# Single-residue swaps in a nanobody against a TIGR01244 family phosphatase

The target was a TIGR01244 family phosphatase from Hyphomicrobiales.

Target sequence: MDLKPLDDRVSVSGQVAPGEIGEIARRGFTTLICNRPDGEAPGQPRFEEIAEQAREAGMEAVFLPVTGATLGPAAARQFADAIGRSDGPVLAYCRTGTRSTALWTLSRLMEGDPKDRLRESTARAGYDMSGLLDNA

Starting nanobody, numbered sequentially along the chain: ELQLVESGGGLVQAGGSLTVSCAASGDSDSNYNMGWSRQAPGKERELVAEINPDGIIDYADTVKGRFTISRDNAKNTLYLQMNSLKPEDTAMYYCAAIPYGSTSWFFTHWGQGTQVTVSG

In silico complex, binder last:
């Protein structure tokens, strides 16, 4: 389990396994956001299975699937709203963490955060958001 | 209607490099989320890399650090640069696209594929 902090509230990761949910909760996360559509790969846990485990561990689970085709300002607003409703730290995941990181990046840009800080935060987490940031 | 034609496949030795290309016609590739999928014999199709119009790129873990997707909108062409090739990379490589803003989760446009074979 390789969780990458983006800021004090939000971390990202690749696909979460059902067996990892207990440890995620023990680390203090209160909301799990799934940015991965069901059925992307053989053996991928369905969101409902993840959500059931999250609920049993005392976390909220939010289904907010995106692809490259649907990732944009509307999805970023929904992402920001889910973070704002969370009582504590948020873990967002997709296949590799890239889409979740892009949603966070776009949501912060829409809030006026400086591009240089976003570039540093995402690069430190291991994600290259240069394409998004250079086009913004 | 967007049409996609792959080229550049071939035989290459393990450890070698190869670039495959996808020429788009009938529409601008800048209106699409685009990607490369591959299918080896007897295996399910695997999304290898994708790039959206805003420049967000995602790779499969199996190719991260070895493959580079890029798009030249002026030439209406998508590329996949493949380095450090392994026999496991042997597959038919397909270019794929879905209109940006689509609510579908599935690529709706596909090329016919180009074969990449890695020997040794």
């Amino acid at each position: 389990m390789d969780l990458k902090p983006l800021d004090d509230r939000v971390s990202v990761s690749g696909q979460v396994a059902p067996g990892e949910i207990g440890e995620i909760a023990r680390r203090g996360f209160t909301t799990l956001i799934c940015n991965r559509p069901d059925g992307e790969a053989p053996g991928q846990p369905r969101f409902e299975e993840i959500a059931e485990q999250a609920r049993e561990a005392g976390m909220e689970a939010v289904f907010l699937p995106v692809t490259g085709a649907t990732l944009g300002p509307a999805a970023a607003r929904q992402f920001a709203d889910a973070i704002g409703r969370s009582d504590g730290p948020v873990l967002a995941y997709c296949r590799t963490g890239t889409r979740s990181t892009a949603l966070w990046t776009l949501s912060r840009l829409m809030e006026g955060d400086p591009k240089d800080r976003l570039r540093e935060s995402t690069a430190r987490a291991g994600y290259d958001m240069s394409g998004l940031l250079d086009n913004a | 209607e967007l049409q996609l034609v792959e080229s550049g496949g071939g035989l290459v030795q393990a450890g070698g490099s190869l670039t495959v290309s996808c020429a788009a016609s009938g529409d601008s590739d800048s209106n699409y989320n685009m990607g490369w999928s591959r299918q080896a014999p007897g295996k399910e199709r695997e999304l290898v890399a994708e790039i959206n119009p805003d420049g967000i790129i995602d790779y499969a873990d199996t190719v991260k650090g070895r493959f580079t997707i890029s798009r030249d909108n002026a030439k209406n062409t998508l590329y996949l640069q493949m380095n450090s090739l392994k026999p496991e990379d042997t597959a038919m490589y397909y270019c794929a696209a879905i209109p940006y803003g689509s609510t579908s989760w599935f690529f709706t446009h596909w090329g016919q594929g180009t074969q990449v074979t890695v020997s040794g």

All structures and changes in binding described here were predicted by a model, not measured.

1. The I56->V mutant outperformed the starting sequence in silico by a wide margin. The starting nanobody could not be placed reliably on the target, whereas the mutant set V56, in CDR2, against the target's helical residues A102 and L132. Valine suits such a nonpolar patch, but without a trustworthy earlier pose its advantage over the similar isoleucine remained unexplained. This mutant became the parent sequence.

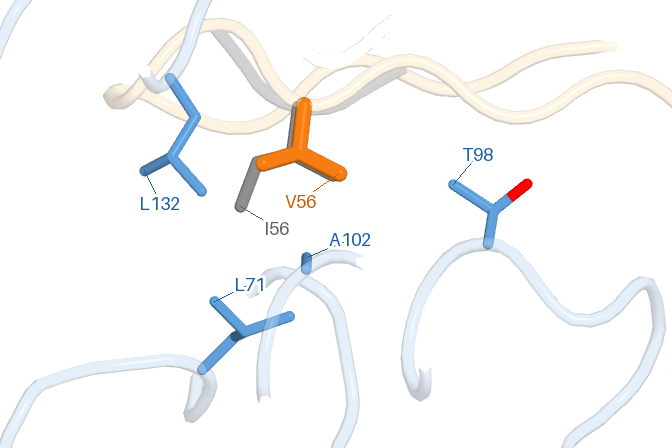
The I56->V swap beside target L71, T98, A102 and L132, with the old side chain in gray, the new one in orange and target residues in blue. Only one of the repeated predictions is pictured each time, with dashes for its possible hydrogen bonds; only those that persist from model to model count as bonds in the text.

2. With D54->F, also in CDR2, the nanobody far outperformed the parent sequence. The backbone of D54 had hydrogen-bonded to target L132 and N135; F54 instead lay against target loop residues G72 and P73, which probably suit a ring better than a charge. Binder G55 took over the backbone bond to L132, and target L71 gained a hydrogen bond from binder N52 and packing from V56. Binder E44, L47 and D58 lost contacts with target P42, R95 and T96, respectively, suggesting that the nanobody had shifted. The swap was carried forward.

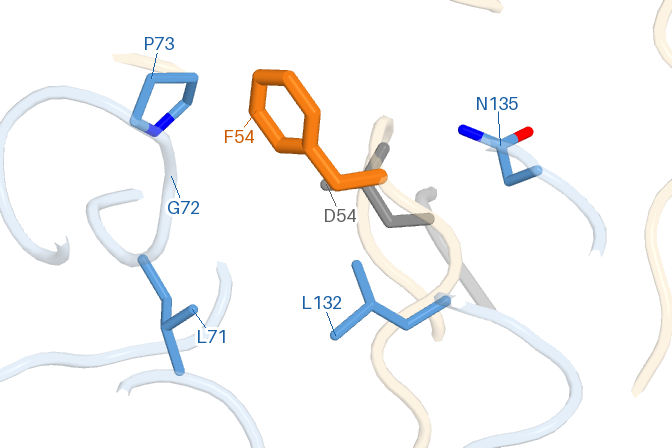
The D54->F swap with target L71, G72, P73, L132 and N135.

3. Next came D58->E in CDR2, which outperformed its parent in silico. D58 had formed a salt bridge with target R95. Glutamate preserved it while also pairing with and resting against target R99, presumably because its extra methylene group brought both arginines within reach. E58 joined V56 and F54 in the parent sequence.

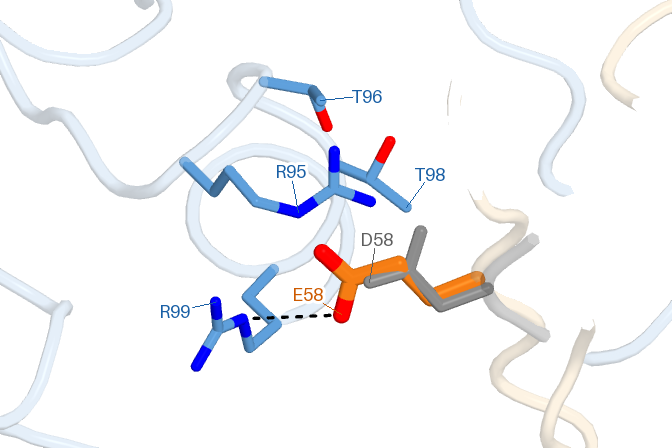
The D58->E swap with target R95, T96, T98 and R99.

4. The CDR1 swap N33->L performed about as well as the parent sequence and was not retained. Leucine covered target G68 and A69 as asparagine had, although binder W105 lost contact with target T67. The amide at position 33 therefore seemed unnecessary.

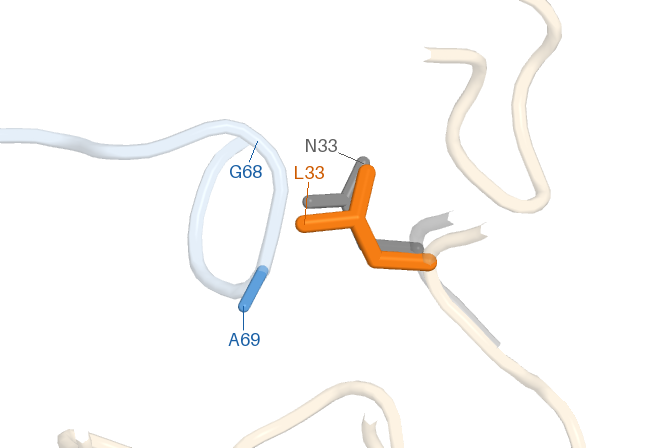
The N33->L swap beside target G68 and A69.

5. P53->E, in CDR2, underperformed severely in silico. The proline backbone had accepted a hydrogen bond from target N135, but glutamate made no lasting contact, and binder Y100 lost its bonds to the backbone of target T70 and G72. Proline's rigidity may have held CDR2 in a shape that supported the wider interface.

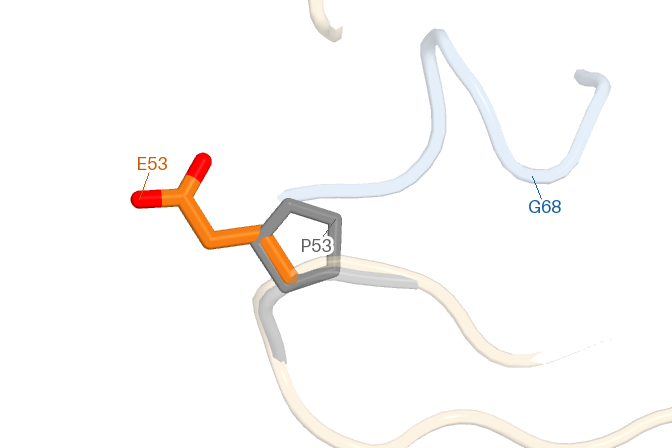
The P53->E swap near target G68.

6. In CDR3, G101->V greatly underperformed the parent sequence. Valine kept glycine's main-chain hydrogen bond with target A69, while neighbouring binder Y100 lost its bond to target T70. A branched side chain may have strained a conformation accessible to glycine, though the contacts changed little for so large a decline.

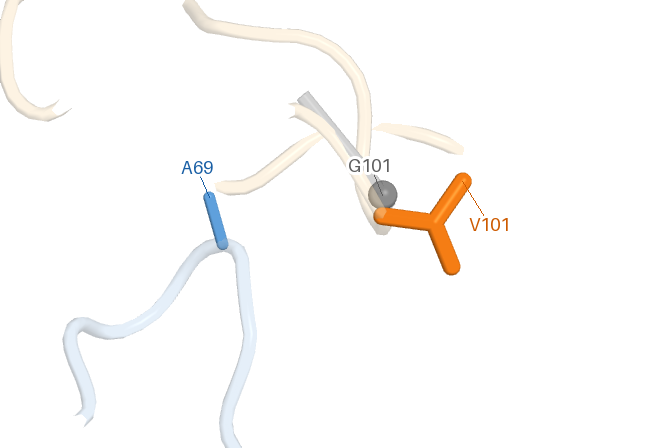
The G101->V swap beside target A69.

7. The mutant carrying P99->V in CDR3 underperformed by a large margin. Proline and valine both merely grazed target A69, and the bond from binder Y100 to target T70 again disappeared. Direct contacts did not explain the result; proline may have served to shape the loop.

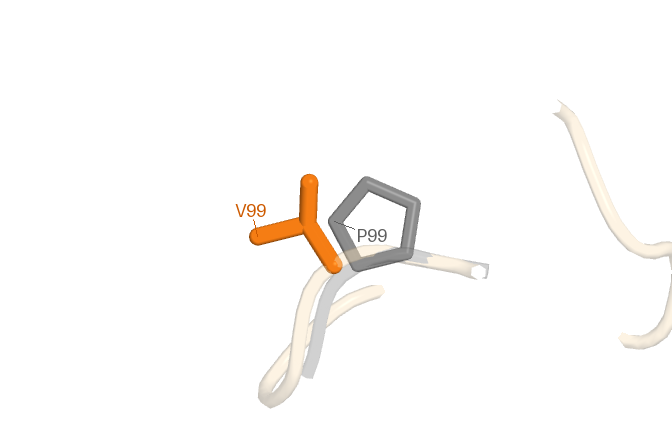
The P99->V swap, with no target residue near enough to be drawn.

8. V56->F left the nanobody roughly level with the parent sequence, so valine stayed. The ring kept valine's contacts with target L71 and A102, gave up L132 and reached G68, T98 and R99. The backbone of binder F54 gained a bond to target N135, while binder E58 and W105 stopped packing against target R99 and T67, respectively. These changes apparently balanced, and the tolerance of phenylalanine argued against bulk alone as isoleucine's problem.

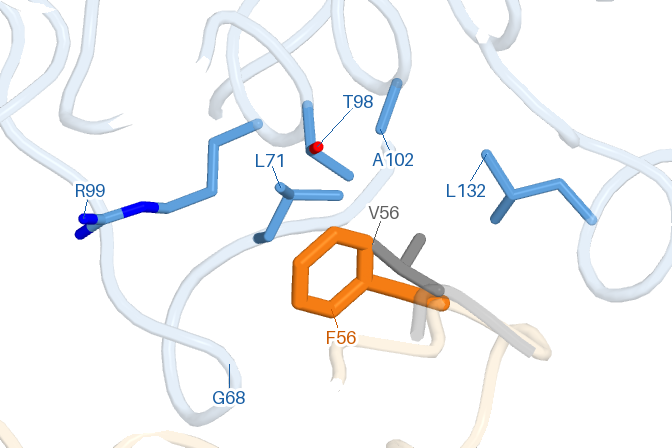
The V56->F swap among target G68, L71, T98, R99, A102 and L132.

9. The G101->M mutant underperformed in silico. Like valine, methionine preserved the backbone bond with target A69 but cost binder Y100 its bond to target T70. The milder decline was consistent with a loop that preferred glycine and accommodated an unbranched side chain more easily than a β-branched one.

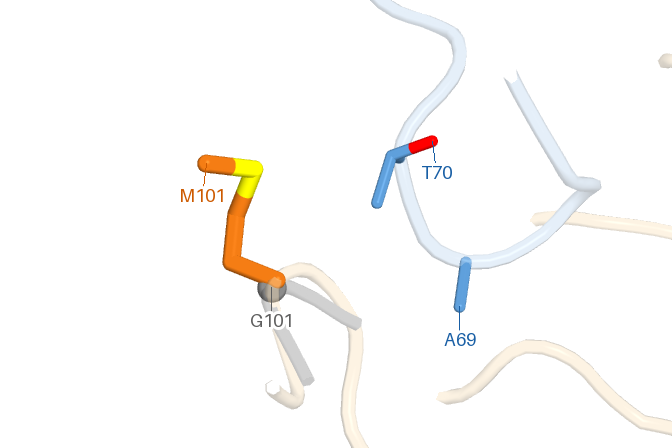
The G101->M swap with target A69 and T70.

10. W105->G, in CDR3, made little difference in silico and was not adopted. Tryptophan had leaned on target T67, whereas glycine had no persistent partner. That so large a side chain could be removed suggested that this contact added little to predicted binding.

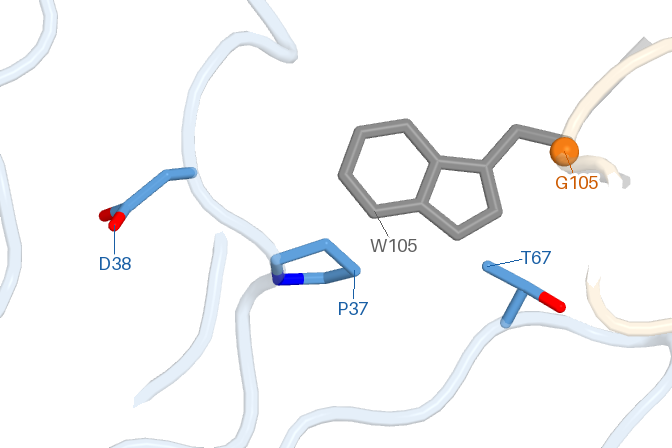
The W105->G swap with target P37, D38 and T67.

11. After I57->Q in CDR2, the nanobody performed on a par with the parent sequence, which was kept. Isoleucine had only brushed target T98, and glutamine brushed T98 and G131. Binder W105 left target T67, and binder Y100 lost its bond to target T70. Losing that bond was thus unlikely to explain, by itself, the declines at binder positions 53, 99 and 101.

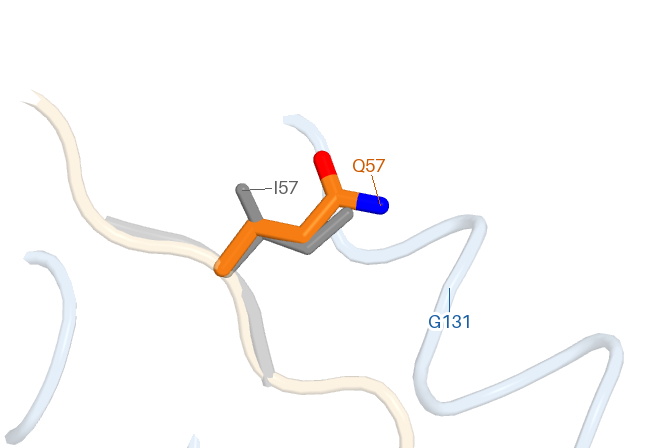
The I57->Q swap near target G131.

12. The CDR3 swap Y100->I underperformed the parent sequence. Tyrosine had lain along target A69, T70 and L71 and hydrogen-bonded to the backbone of T70, L71 and G72. Isoleucine retained only the packing against A69, probably because it lacks tyrosine's reach and hydroxyl group.

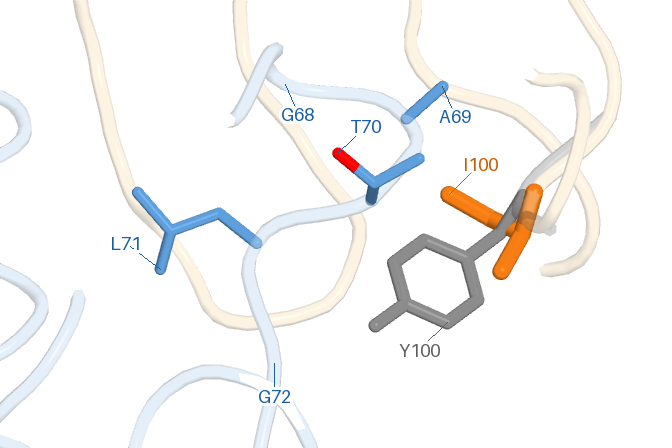
The Y100->I swap beside target G68 through G72.

13. With N52->H in CDR2, the mutant underperformed drastically in silico. Asparagine had nestled against target G68 and hydrogen-bonded to the backbone of G68 and L71. With histidine, no reliable arrangement of the complex emerged. The bulkier ring perhaps could not reproduce the amide's bonding geometry so close to the target loop.

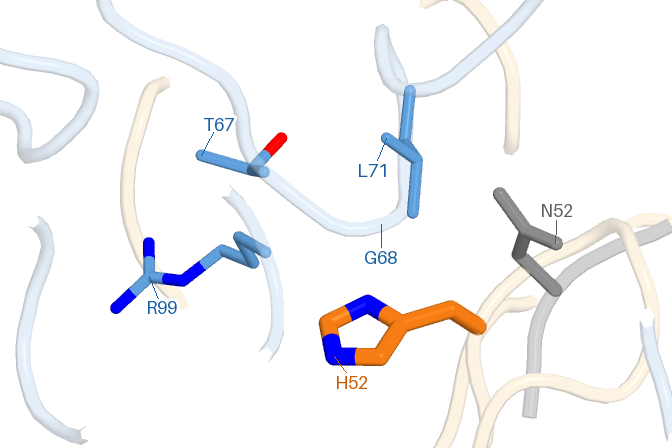
The N52->H swap with target T67, G68, L71 and R99.

14. F54->Y roughly matched the parent sequence and was not carried forward. Tyrosine covered target G72 and P73 as phenylalanine had and added a bond from its backbone to target N135, while binder W105 parted from target T67. The shared aromatic ring appeared to be what mattered.

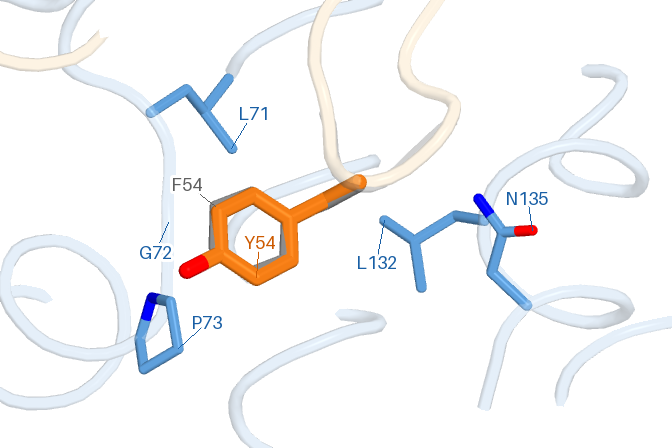
The F54->Y swap with target L71, G72, P73, L132 and N135.

15. Y100->L gave a mutant that underperformed in silico. Like isoleucine, leucine held on to target A69 but lost tyrosine's other packing and its hydrogen bonds along target T70 to G72. Hydrophobicity alone seemed insufficient, although neither swap separated the role of the ring from that of the hydroxyl.

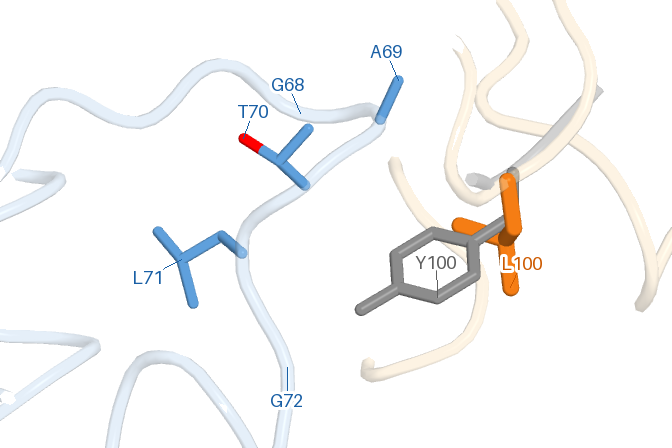
The Y100->L swap beside target G68 through G72.

16. The I98->Y mutant, altered in CDR3, heavily underperformed the parent sequence. Isoleucine had scarcely reached target A69, and tyrosine pressed more fully against it. However, binder N33 exchanged its packing on target G68 and A69 for a hydrogen bond to the G68 backbone, and binder E58 lost its salt bridge with target R95. The larger side chain may have gained its contact by displacing others.

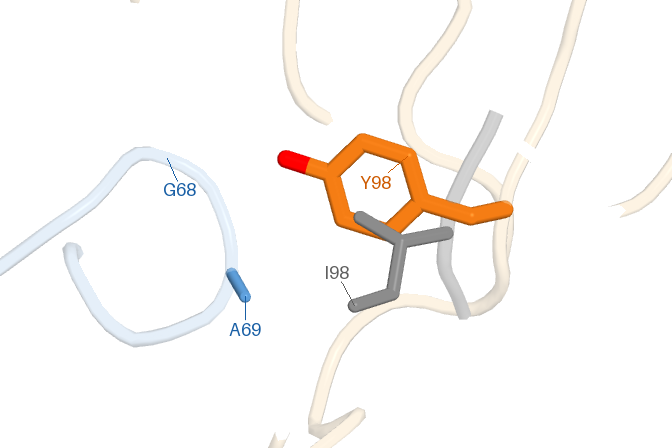
The I98->Y swap with target G68 and A69.

The best design overall was D54->F + I56->V + D58->E, which far outperformed the starting sequence in silico and had a confidently predicted interface.

Final sequence: ELQLVESGGGLVQAGGSLTVSCAASGDSDSNYNMGWSRQAPGKERELVAEINPFGVIEYADTVKGRFTISRDNAKNTLYLQMNSLKPEDTAMYYCAAIPYGSTSWFFTHWGQGTQVTVSG

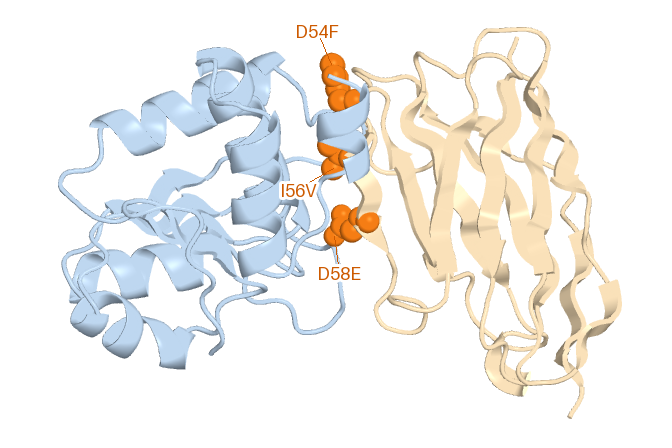
The whole final complex, with the target in pale blue, the binder in pale orange and the side chains that differ from the start as orange spheres.

The predictions favored a binder that gripped the target's G68 to P73 segment with both CDR2 and CDR3. The backbone of that segment was best served by a small amide at binder position 52 and a tyrosine at 100, with an aromatic ring at 54 covering target G72 and P73. Valine or phenylalanine at binder position 56 suited the nonpolar patch around target L71 and A102. Glutamate at binder position 58 engaged target R95 and R99, and R95 was also held by binder D61 and the backbone of binder Y59, neither of which was varied.

The predictions also favored keeping binder P53, P99 and G101, probably for loop shape, whereas positions 33, 57 and 105 each tolerated the one swap tried. The binder choices to avoid were larger rings at 52 or 98, aliphatic side chains at 100, isoleucine at 56 and aspartate at 54 or 58.